Q: The target is the bacterial UPF0102 protein SAMN05660330_01058.

Target sequence: MLNRLQLLGKNGEKRAAGFLKRNGFKLVEQNFRCRYGEIDIIAYDGPCLVFVEVKTRSSNDYGNPLSAVTARKQQQICKAAQLFLAQKNLYHCQVRFDVVAVLHQKGQPPRIDLVKNAFEYCL

Starting binder sequence: NEERRRLLRNKLGLLIGVVFERKEMIEEWAEQLRTGESPMTPEELLAEIDISERVIELAKKESKKTYEELQQ

Backbone model:
């Protein structure tokens, strides 16, 4: 069960990256890790630097994908984004926080939805 | 434009957050210098403090510009 959930998560992140590329995003980094946690994907959408959280769900898990980014997770992402900006000297960029929701469906290709501006800076 | 203002608020918040986070790190490294209890050498600690002070300076400058853009 844990191995299957881990595989779904890794597959979801790969699919999200491909989806973003097909939609014109320029990927900068994947799986950025720091003391505050991890940001799944960092990319440019035009001139905007975007921090992306990938949420993976199966057809048997009908939770609210957008609401699954808890306030605690949003704060973690904001702290990690601060460190990324400092390390890369990216102070001039406009910034956005997006969610890519990957819904795995039994017997069907996964559904992928991009939610731009899913949450705002929250610290 | 509401979307543009939202993006500017994100940027401003992050820049101010960088300033506070770097100030916390400087305080932690200064404490390590005082106690001598650190995995880093005094030279390494001072270098990290110097780097962080530069980051704060740059983030403050950009914050001011971003704040002014929000006022327009």
């Amino acid at each position: 069960m844990l191995n299957r959930l881990q595989l779904l998560g890794k597959n979801g992140e790969k699919r999200a990256a491909g989806f973003l590329k097909r939609n014109g995003f320029k990927l900068v980094e994947q799986n950025f890790r720091c003391r505050y946690g991890e940001i799944d994907i960092i990319a440019y959408d035009g001139p905007c630097l975007v921090f992306v959280e990938v949420k993976t769900r199966s057809s048997n898990d009908y939770g609210n994908p957008l609401s699954a980014v808890t306030a605690r997770k949003q704060q973690q992402i904001c702290k990690a984004a601060q460190l990324f900006l400092a390390q890369k000297n990216l102070y001039h960029c406009q910034v956005r926080f997006d969610v890519v929701a990957v819904l795995h469906q039994k017997g069907q290709p996964p559904r992928i939805d991009l939610v731009k501006n899913a949450f705002e800076y929250c610290l | 434009n509401e979307e543009r203002r939202r993006l500017l608020r994100n940027k401003l918040g992050l820049l101010i957050g960088v300033v506070f986070e770097r100030k916390e790190m400087i305080e932690e490294w200064a404490e390590q210098l005082r106690t001598g209890e650190s995995p880093m050498t005094p030279e390494e600690l001072l270098a990290e403090i110097d780097i962080s002070e530069r980051v704060i300076e740059l983030a403050k400058k950009e914050s001011k510009k971003t704040y002014e853009e929000l006022q327009q």

A: The structures and binding effects that follow, however plausible, are computed rather than measured.

Q: The first trial is p.Leu7Tyr. In the binder's first helix, Leu7 rests against the target's Gln94 and Arg96. What does tyrosine do there?

A: It is predicted to bind far worse, and no reliable bound arrangement emerges. The long, rigid ring may not fit where leucine does. The starting design remains the parent sequence, the one each trial builds on and is compared with.

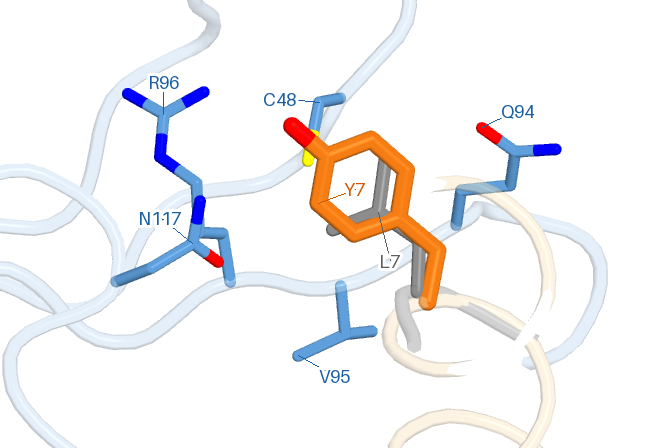
The binder's p.Leu7Tyr near the target's Gln94 and Arg96, with the old side chain in gray, the new one in orange and target residues in blue. In every panel, a dashed line is a polar contact in that particular model; a bond that most other predictions lack is treated as absent in the text.

Q: Further along that helix, Met25 only grazes the target's Arg35. How does p.Met25Phe fare?

A: The calculation strongly favors it, and it enters the parent sequence. Phe25 lies against the target's Arg35 and Leu83, probably because a broad ring covers surface that methionine hardly reaches. The binder's Glu21 gives up its salt bridge to Arg35, while its Arg22 is no longer close to that like charge.

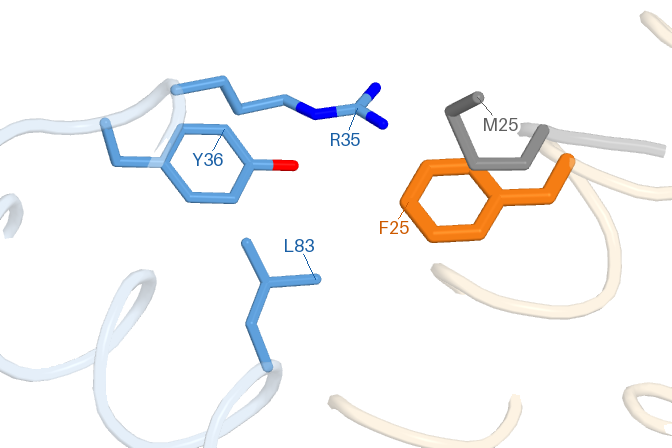
p.Met25Phe beside the target's Arg35, Tyr36 and Leu83.

Q: The binder's Val18 sits against Gln82 in a target helix. What about p.Val18Lys?

A: It is expected to hurt badly and is dropped. The model cannot place the binder with confidence. A long, charged side chain may be hard to accommodate where compact valine meets the helix.

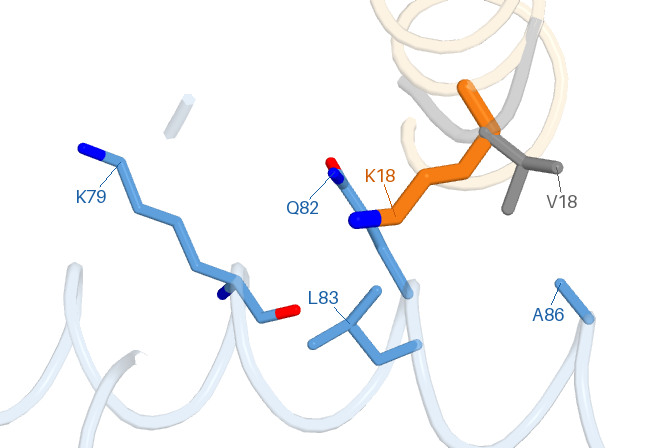
p.Val18Lys, overlaid on the earlier pose, near the target's Lys79, Gln82 and Leu83.

Q: The binder's Glu21 hydrogen-bonds to the target's Tyr36 and leans on both Tyr36 and Leu83. What follows from p.Glu21Leu?

A: It is predicted to impair binding, so glutamate stays. Leu21 touches the target's Gln82, Leu83 and Ala86 but leaves Tyr36. Losing that contact may cost more than the new nonpolar packing returns.

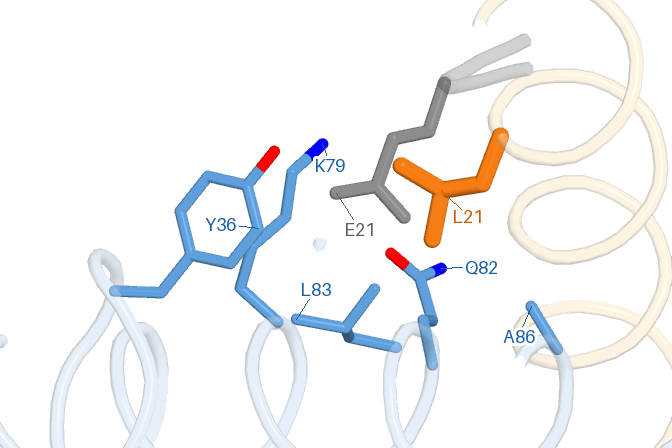
p.Glu21Leu among the target's Tyr36, Gln82, Leu83 and Ala86.

Q: And p.Glu21Tyr, replacing the same glutamate next to the target's Tyr36 and Leu83?

A: This too is predicted to bind worse and is set aside. Tyr21 contacts the target's Tyr36, Gln82 and Leu83, but the hydrogen bond to Tyr36 is gone and contacts shift along the binder's helix. Touching Tyr36 is apparently not enough, and a rigid ring may disturb how the helix sits.

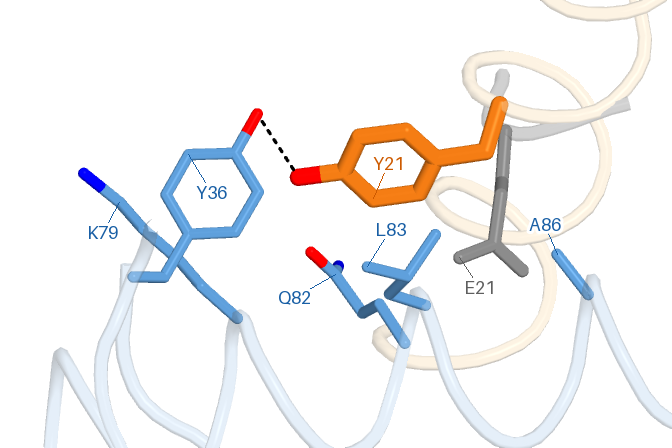
p.Glu21Tyr, with the old binder overlaid on the new pose, near the target's Tyr36, Gln82 and Leu83.

Q: The next trial pairs p.Leu15Gln with p.Val18Ser. The binder's Leu15 meets the target's Tyr91, and its Val18 meets Gln82. What is the result?

A: The pair is heavily disfavored by the calculation and is not kept. No dependable complex is found. Making both side chains polar plausibly weakens the helix's hydrophobic face, though their separate effects are unknown here.

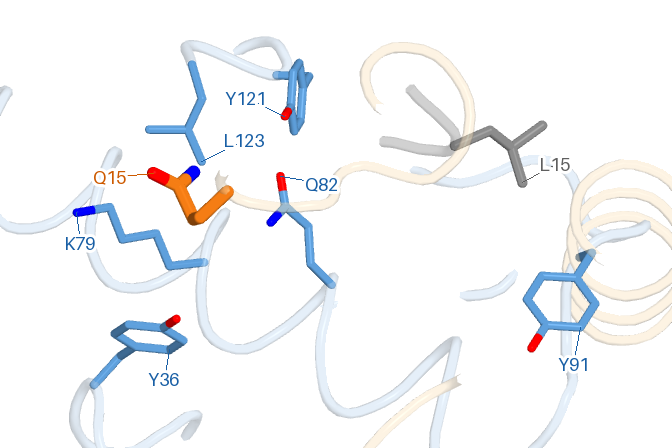
p.Leu15Gln, overlaid on the earlier pose, with the target's Gln82, Tyr91 and Tyr121.

Q: The binder's Arg22 just brushes the target's Leu83 and Ala86. How does p.Arg22Phe do?

A: It is predicted to improve binding and joins Phe25 in the parent sequence. Phe22 settles onto both target residues, whose nonpolar side chains likely suit an aromatic ring better than a charge. The binder's Glu21 also gains a salt bridge to the target's Lys79.

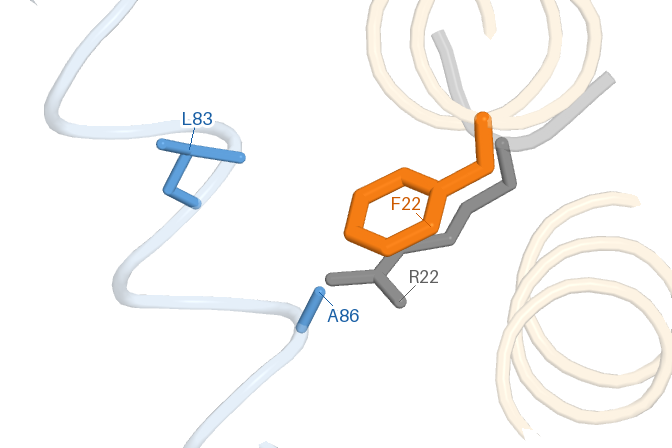
p.Arg22Phe beside the target's Leu83 and Ala86.

Q: Near the binder's N-terminus, Arg4 has no lasting target contact and Leu8 hardly reaches the target's Gln94. What about p.Arg4Pro with p.Leu8Phe?

A: Together they are expected to hurt greatly, and both are discarded. The binder's placement becomes uncertain, so contacts offer no explanation. Proline could disturb the start of the helix, or phenylalanine could crowd the interface.

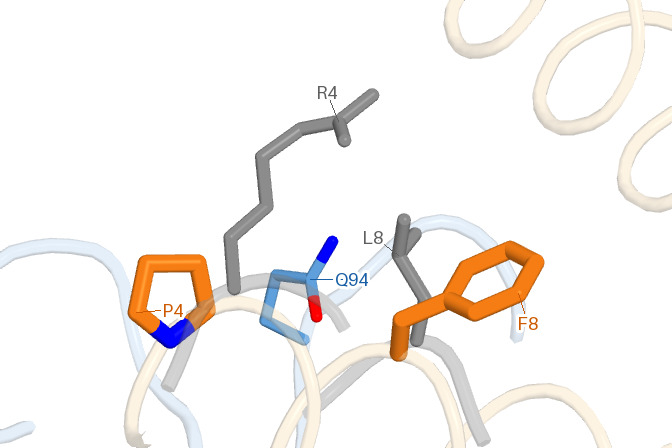
p.Leu8Phe and p.Arg4Pro, with the target's Gln94.

Q: The binder's Arg6 forms a salt bridge with the target's Glu120 and a hydrogen bond to the backbone of Asn117, while its Leu15 rests on Tyr91. What happens with p.Arg6His plus p.Leu15Phe?

A: This variant is predicted to bind much worse, without a trustworthy pose, and the parent sequence stands. Histidine is shorter than arginine and mostly uncharged, and phenylalanine is bulkier than leucine. Either change could be responsible.

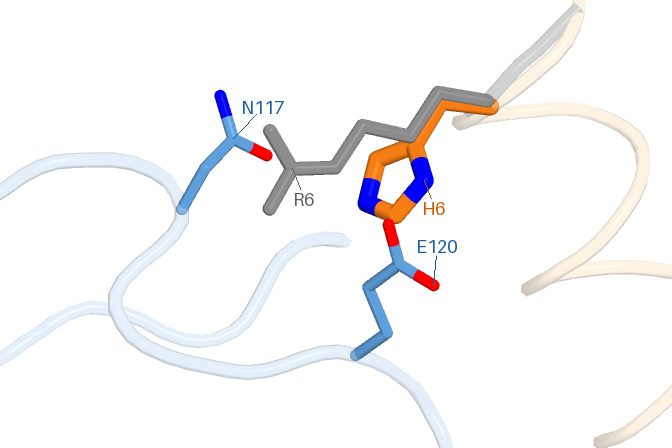
p.Arg6His, overlaid on the earlier pose, near the target's Asn117 and Glu120.

Q: Another trial combines p.Arg6Thr, at that same site, with p.Leu14Glu. The binder's Leu14 nestles among the target's Gln82, Leu85, Val95 and Tyr121. What is predicted?

A: The mutations are predicted to impair binding severely and are left behind. No convincing complex forms. Burying a carboxylate in a largely nonpolar pocket would be costly, but the loss of Arg6 may contribute too.

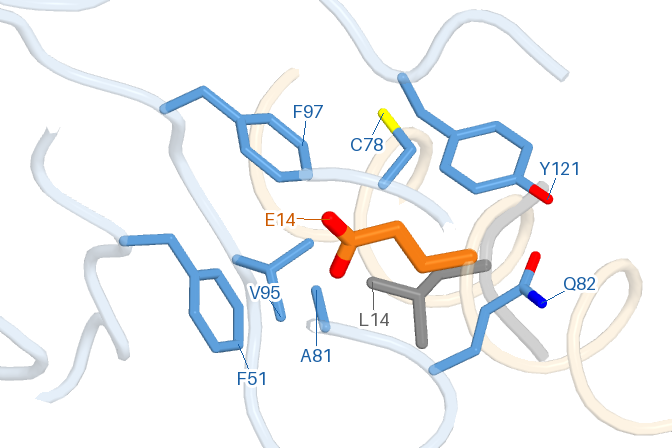
p.Leu14Glu, overlaid on the earlier pose, among the target's Gln82, Val95, Phe97 and Tyr121.

Q: On the binder's second helix, Leu58 touches the target's Tyr91. How is p.Leu58Trp received?

A: The calculation strongly disfavors it, leaving the binder's position unresolved, so leucine stays. Tryptophan may be too large for a spot where both binder helices meet the same tyrosine.

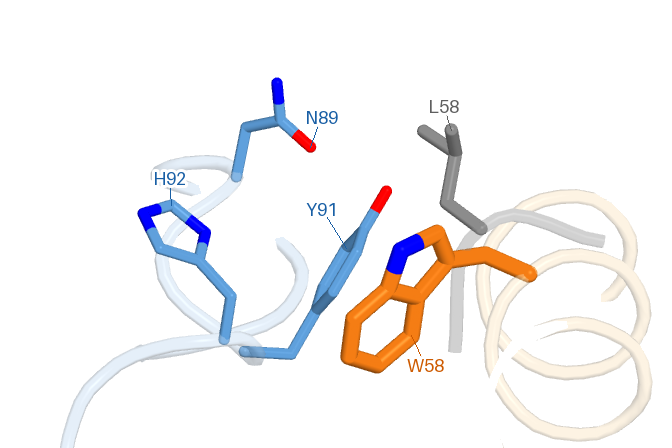
p.Leu58Trp near the target's Asn89, Tyr91 and His92.

Q: The binder's Leu15 also lies against that tyrosine. What does p.Leu15Ser do by itself?

A: It is expected to hurt considerably and is not adopted. Ser15 keeps no stable contact with the target, although the binder's Val18 now reaches Tyr91. Serine is probably too small and polar to cover the ring. As the glutamine and phenylalanine variants carry second mutations, this is the clearest evidence that Leu15 matters.

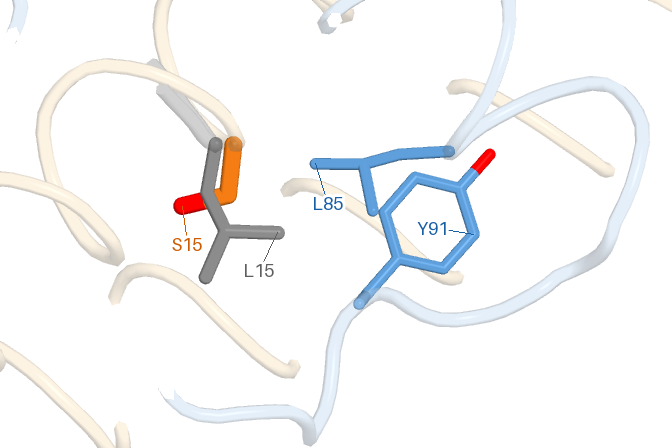
p.Leu15Ser beside the target's Leu85 and Tyr91.

Q: The binder's Asn10 hydrogen-bonds to the backbone of the target's Val95 and Tyr121. What comes of p.Asn10Asp?

A: It is predicted to bind far worse, with no well-defined complex, and asparagine is retained. Aspartate has nearly the same shape, but its side chain cannot donate a hydrogen bond. It would also put a negative charge against the target's backbone, which is likely unfavorable.

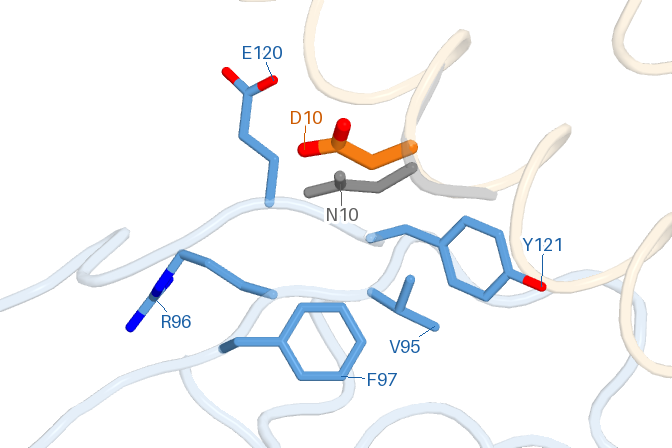
p.Asn10Asp, overlaid on the earlier pose, near the target's Val95, Phe97, Glu120 and Tyr121.

Q: The binder's Glu3 hydrogen-bonds to the target's Asn117, and its Leu14 occupies the pocket by Gln82, Leu85, Val95 and Tyr121. What about p.Glu3Ser with p.Leu14Arg?

A: The combination is predicted to impair binding sharply and is rejected. Again the model finds no secure placement. The results with glutamate and arginine both fit a pocket that resists charge, though neither trial changes position 14 alone.

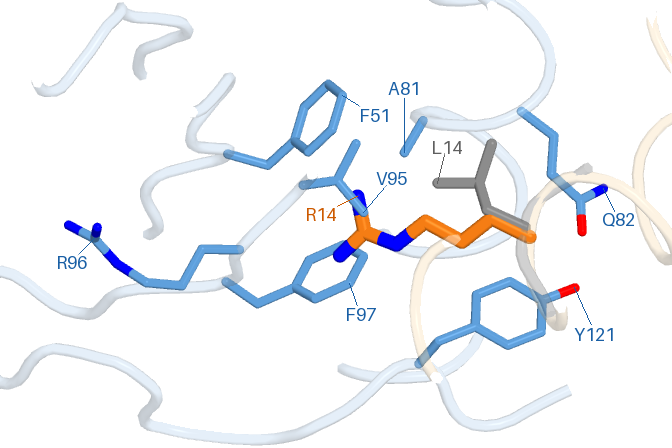
p.Leu14Arg, overlaid on the earlier pose, among the target's Ala81, Gln82, Val95 and Tyr121.

Q: Next come p.Lys11Gln and p.Glu21Met. The binder's Lys11 touches the target's His92 and Cys93 and hydrogen-bonds to the His92 backbone. Its Glu21 hydrogen-bonds to Tyr36 and pairs with Lys79. How do they fare?

A: The pair is expected to help, and both mutations enter the parent sequence. Gln11 hydrogen-bonds to the backbone of the target's Tyr91, His92 and Cys93, while Met21 lies across Tyr36, Lys79, Gln82 and Leu83. An amide that both donates and accepts hydrogen bonds may suit that loop, and flexible methionine may fit where leucine and tyrosine do not. The gain cannot be assigned to either alone.

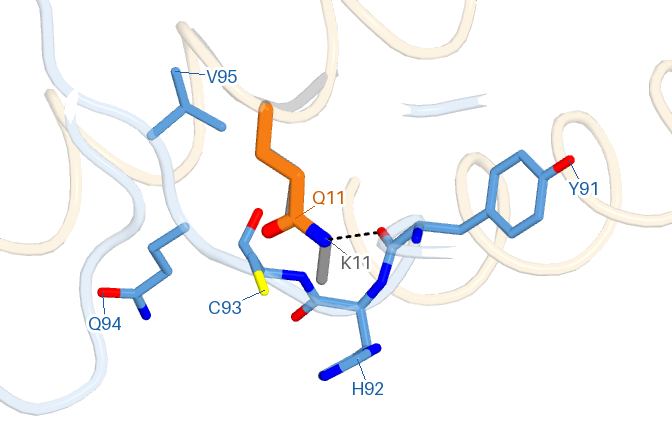
p.Lys11Gln along the target's Tyr91, His92, Cys93 and Gln94.

Q: The binder's Arg6 still has its salt bridge to the target's Glu120, and Glu62, on the second helix, touches Tyr91 and His92. What do p.Arg6Met and p.Glu62Met do together?

A: They are predicted to leave binding about the same, so the parent sequence is unchanged. Met6 rests on the target's Asn117 and Glu120, and Met62 keeps the contacts with Tyr91 and His92. The binder's Arg9 now pairs with Glu120, perhaps standing in for Arg6. This suggests that the earlier losses with histidine and threonine at position 6 owe something to their companion mutations.

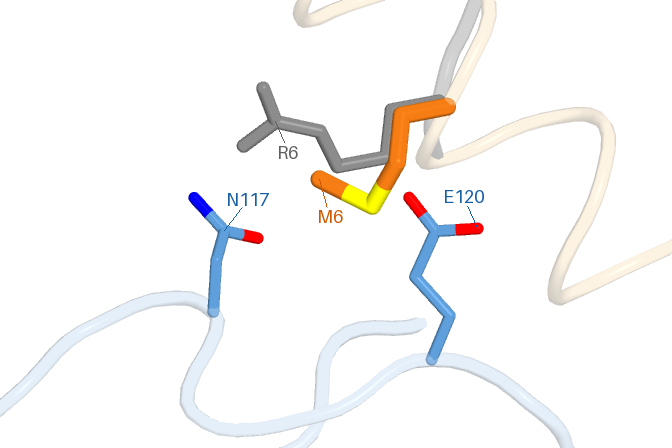
p.Arg6Met beside the target's Asn117 and Glu120.

Q: The binder's Gln11 bonds to the target's backbone from Tyr91 to Cys93 and touches Gln94. What if p.Gln11Asn shortens it?

A: That is disfavored by the calculation, and glutamine stays. Asn11 keeps the hydrogen bonds to the target's Tyr91 and Cys93 but loses the one to His92, and it contacts Val95 instead of Gln94. The amide seems to need glutamine's reach to engage the loop fully.

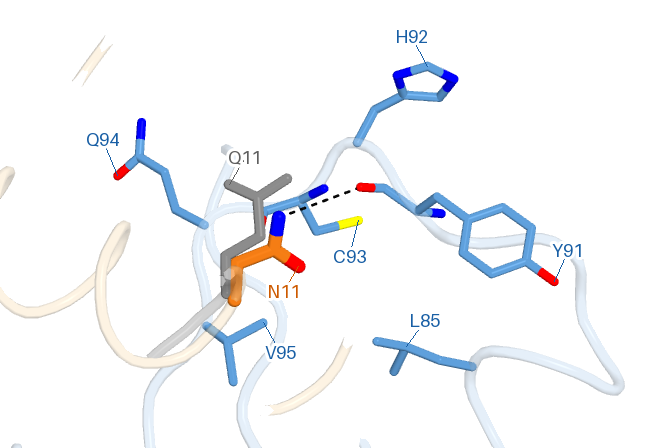
p.Gln11Asn along the target's loop and strand from Tyr91 to Val95.

Q: The binder's Leu14 now sits among the target's Ala81, Gln82, Val95 and Tyr121. What is the effect of p.Leu14Phe?

A: It is predicted to bind much worse and is not carried forward. Phe14 keeps those neighbors and adds the target's Leu85 and Phe97, yet the binder's Leu7 loses contact with Cys48 and Gln94. The ring may overfill the pocket and unseat the start of the helix, so size seems to matter here as well as polarity.

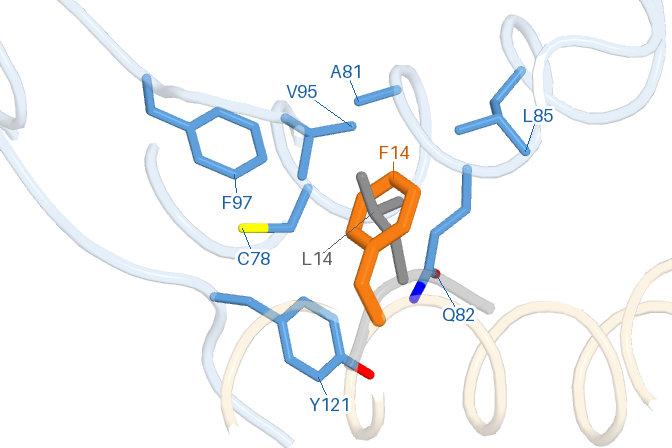
p.Leu14Phe among the target's Ala81, Gln82, Leu85, Val95, Phe97 and Tyr121.

Q: The binder's Met21 spans the target's Tyr36, Lys79, Gln82 and Leu83. How does p.Met21Arg turn out?

A: It is expected to hurt substantially, so methionine remains. Arg21 hydrogen-bonds to the target's Gln82, but loses Leu83 and brings its positive charge close to Lys79. Repulsion and poorer packing probably outweigh the new bond.

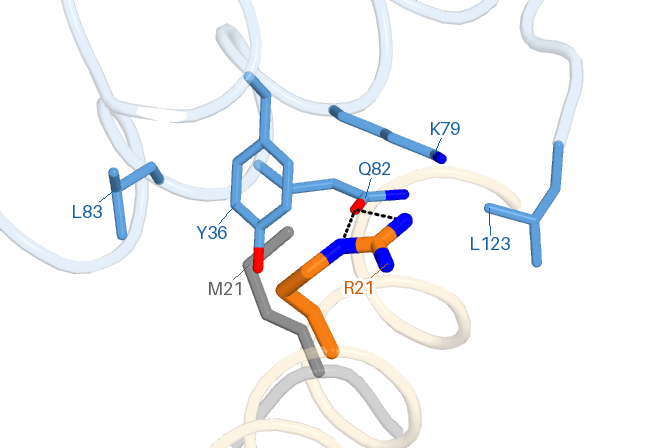
p.Met21Arg near the target's Tyr36, Lys79, Gln82 and Leu83.

Q: Which design comes out best overall?

A: It is the one carrying p.Lys11Gln, p.Glu21Met, p.Arg22Phe and p.Met25Phe. It is predicted to bind far better than the starting design, and its interface is modelled with confidence.

Final binder sequence: NEERRRLLRNQLGLLIGVVFMFKEFIEEWAEQLRTGESPMTPEELLAEIDISERVIELAKKESKKTYEELQQ

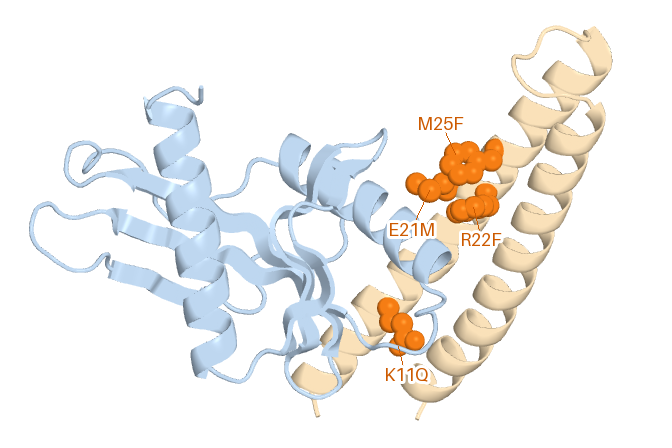
The final complex, with the target in pale blue, the binder in pale orange and the side chains that differ from the start as orange spheres.

Q: What does this target want from a binder?

A: The predictions favor a helix with a close-fitting, mostly aliphatic core. Binder positions 7, 14 and 15 do best with leucine, facing respectively the target's Gln94 and Arg96, its pocket by Val95 and Tyr121, and its Tyr91. Val18 against the target's Gln82, and the second helix's Leu58 against Tyr91, complete that core. The target's exposed backbone favors neutral amides, with Asn10 bonding to Val95 and Tyr121, and Gln11 reaching the loop from Tyr91 to Cys93.

Aromatic rings are favored further along the helix, where the binder's Phe22 covers the target's Leu83 and Ala86, and its Phe25 ends up against Tyr36. Flexible methionine appears to suit binder position 21, though it is introduced together with Gln11. The charges at binder positions 6 and 62 seem replaceable, at least jointly by methionine.

The calculations argue against large rings at binder positions 7, 14 and 58, a small polar residue at 15, and leucine or tyrosine at 21. They also disfavor a negative charge at 10, a positive charge at 18 or 21 and, less certainly, either charge at 14. Extra contacts are not enough in themselves, as added bulk is predicted to help where the original side chain hardly reaches the target and to hurt in the already packed core.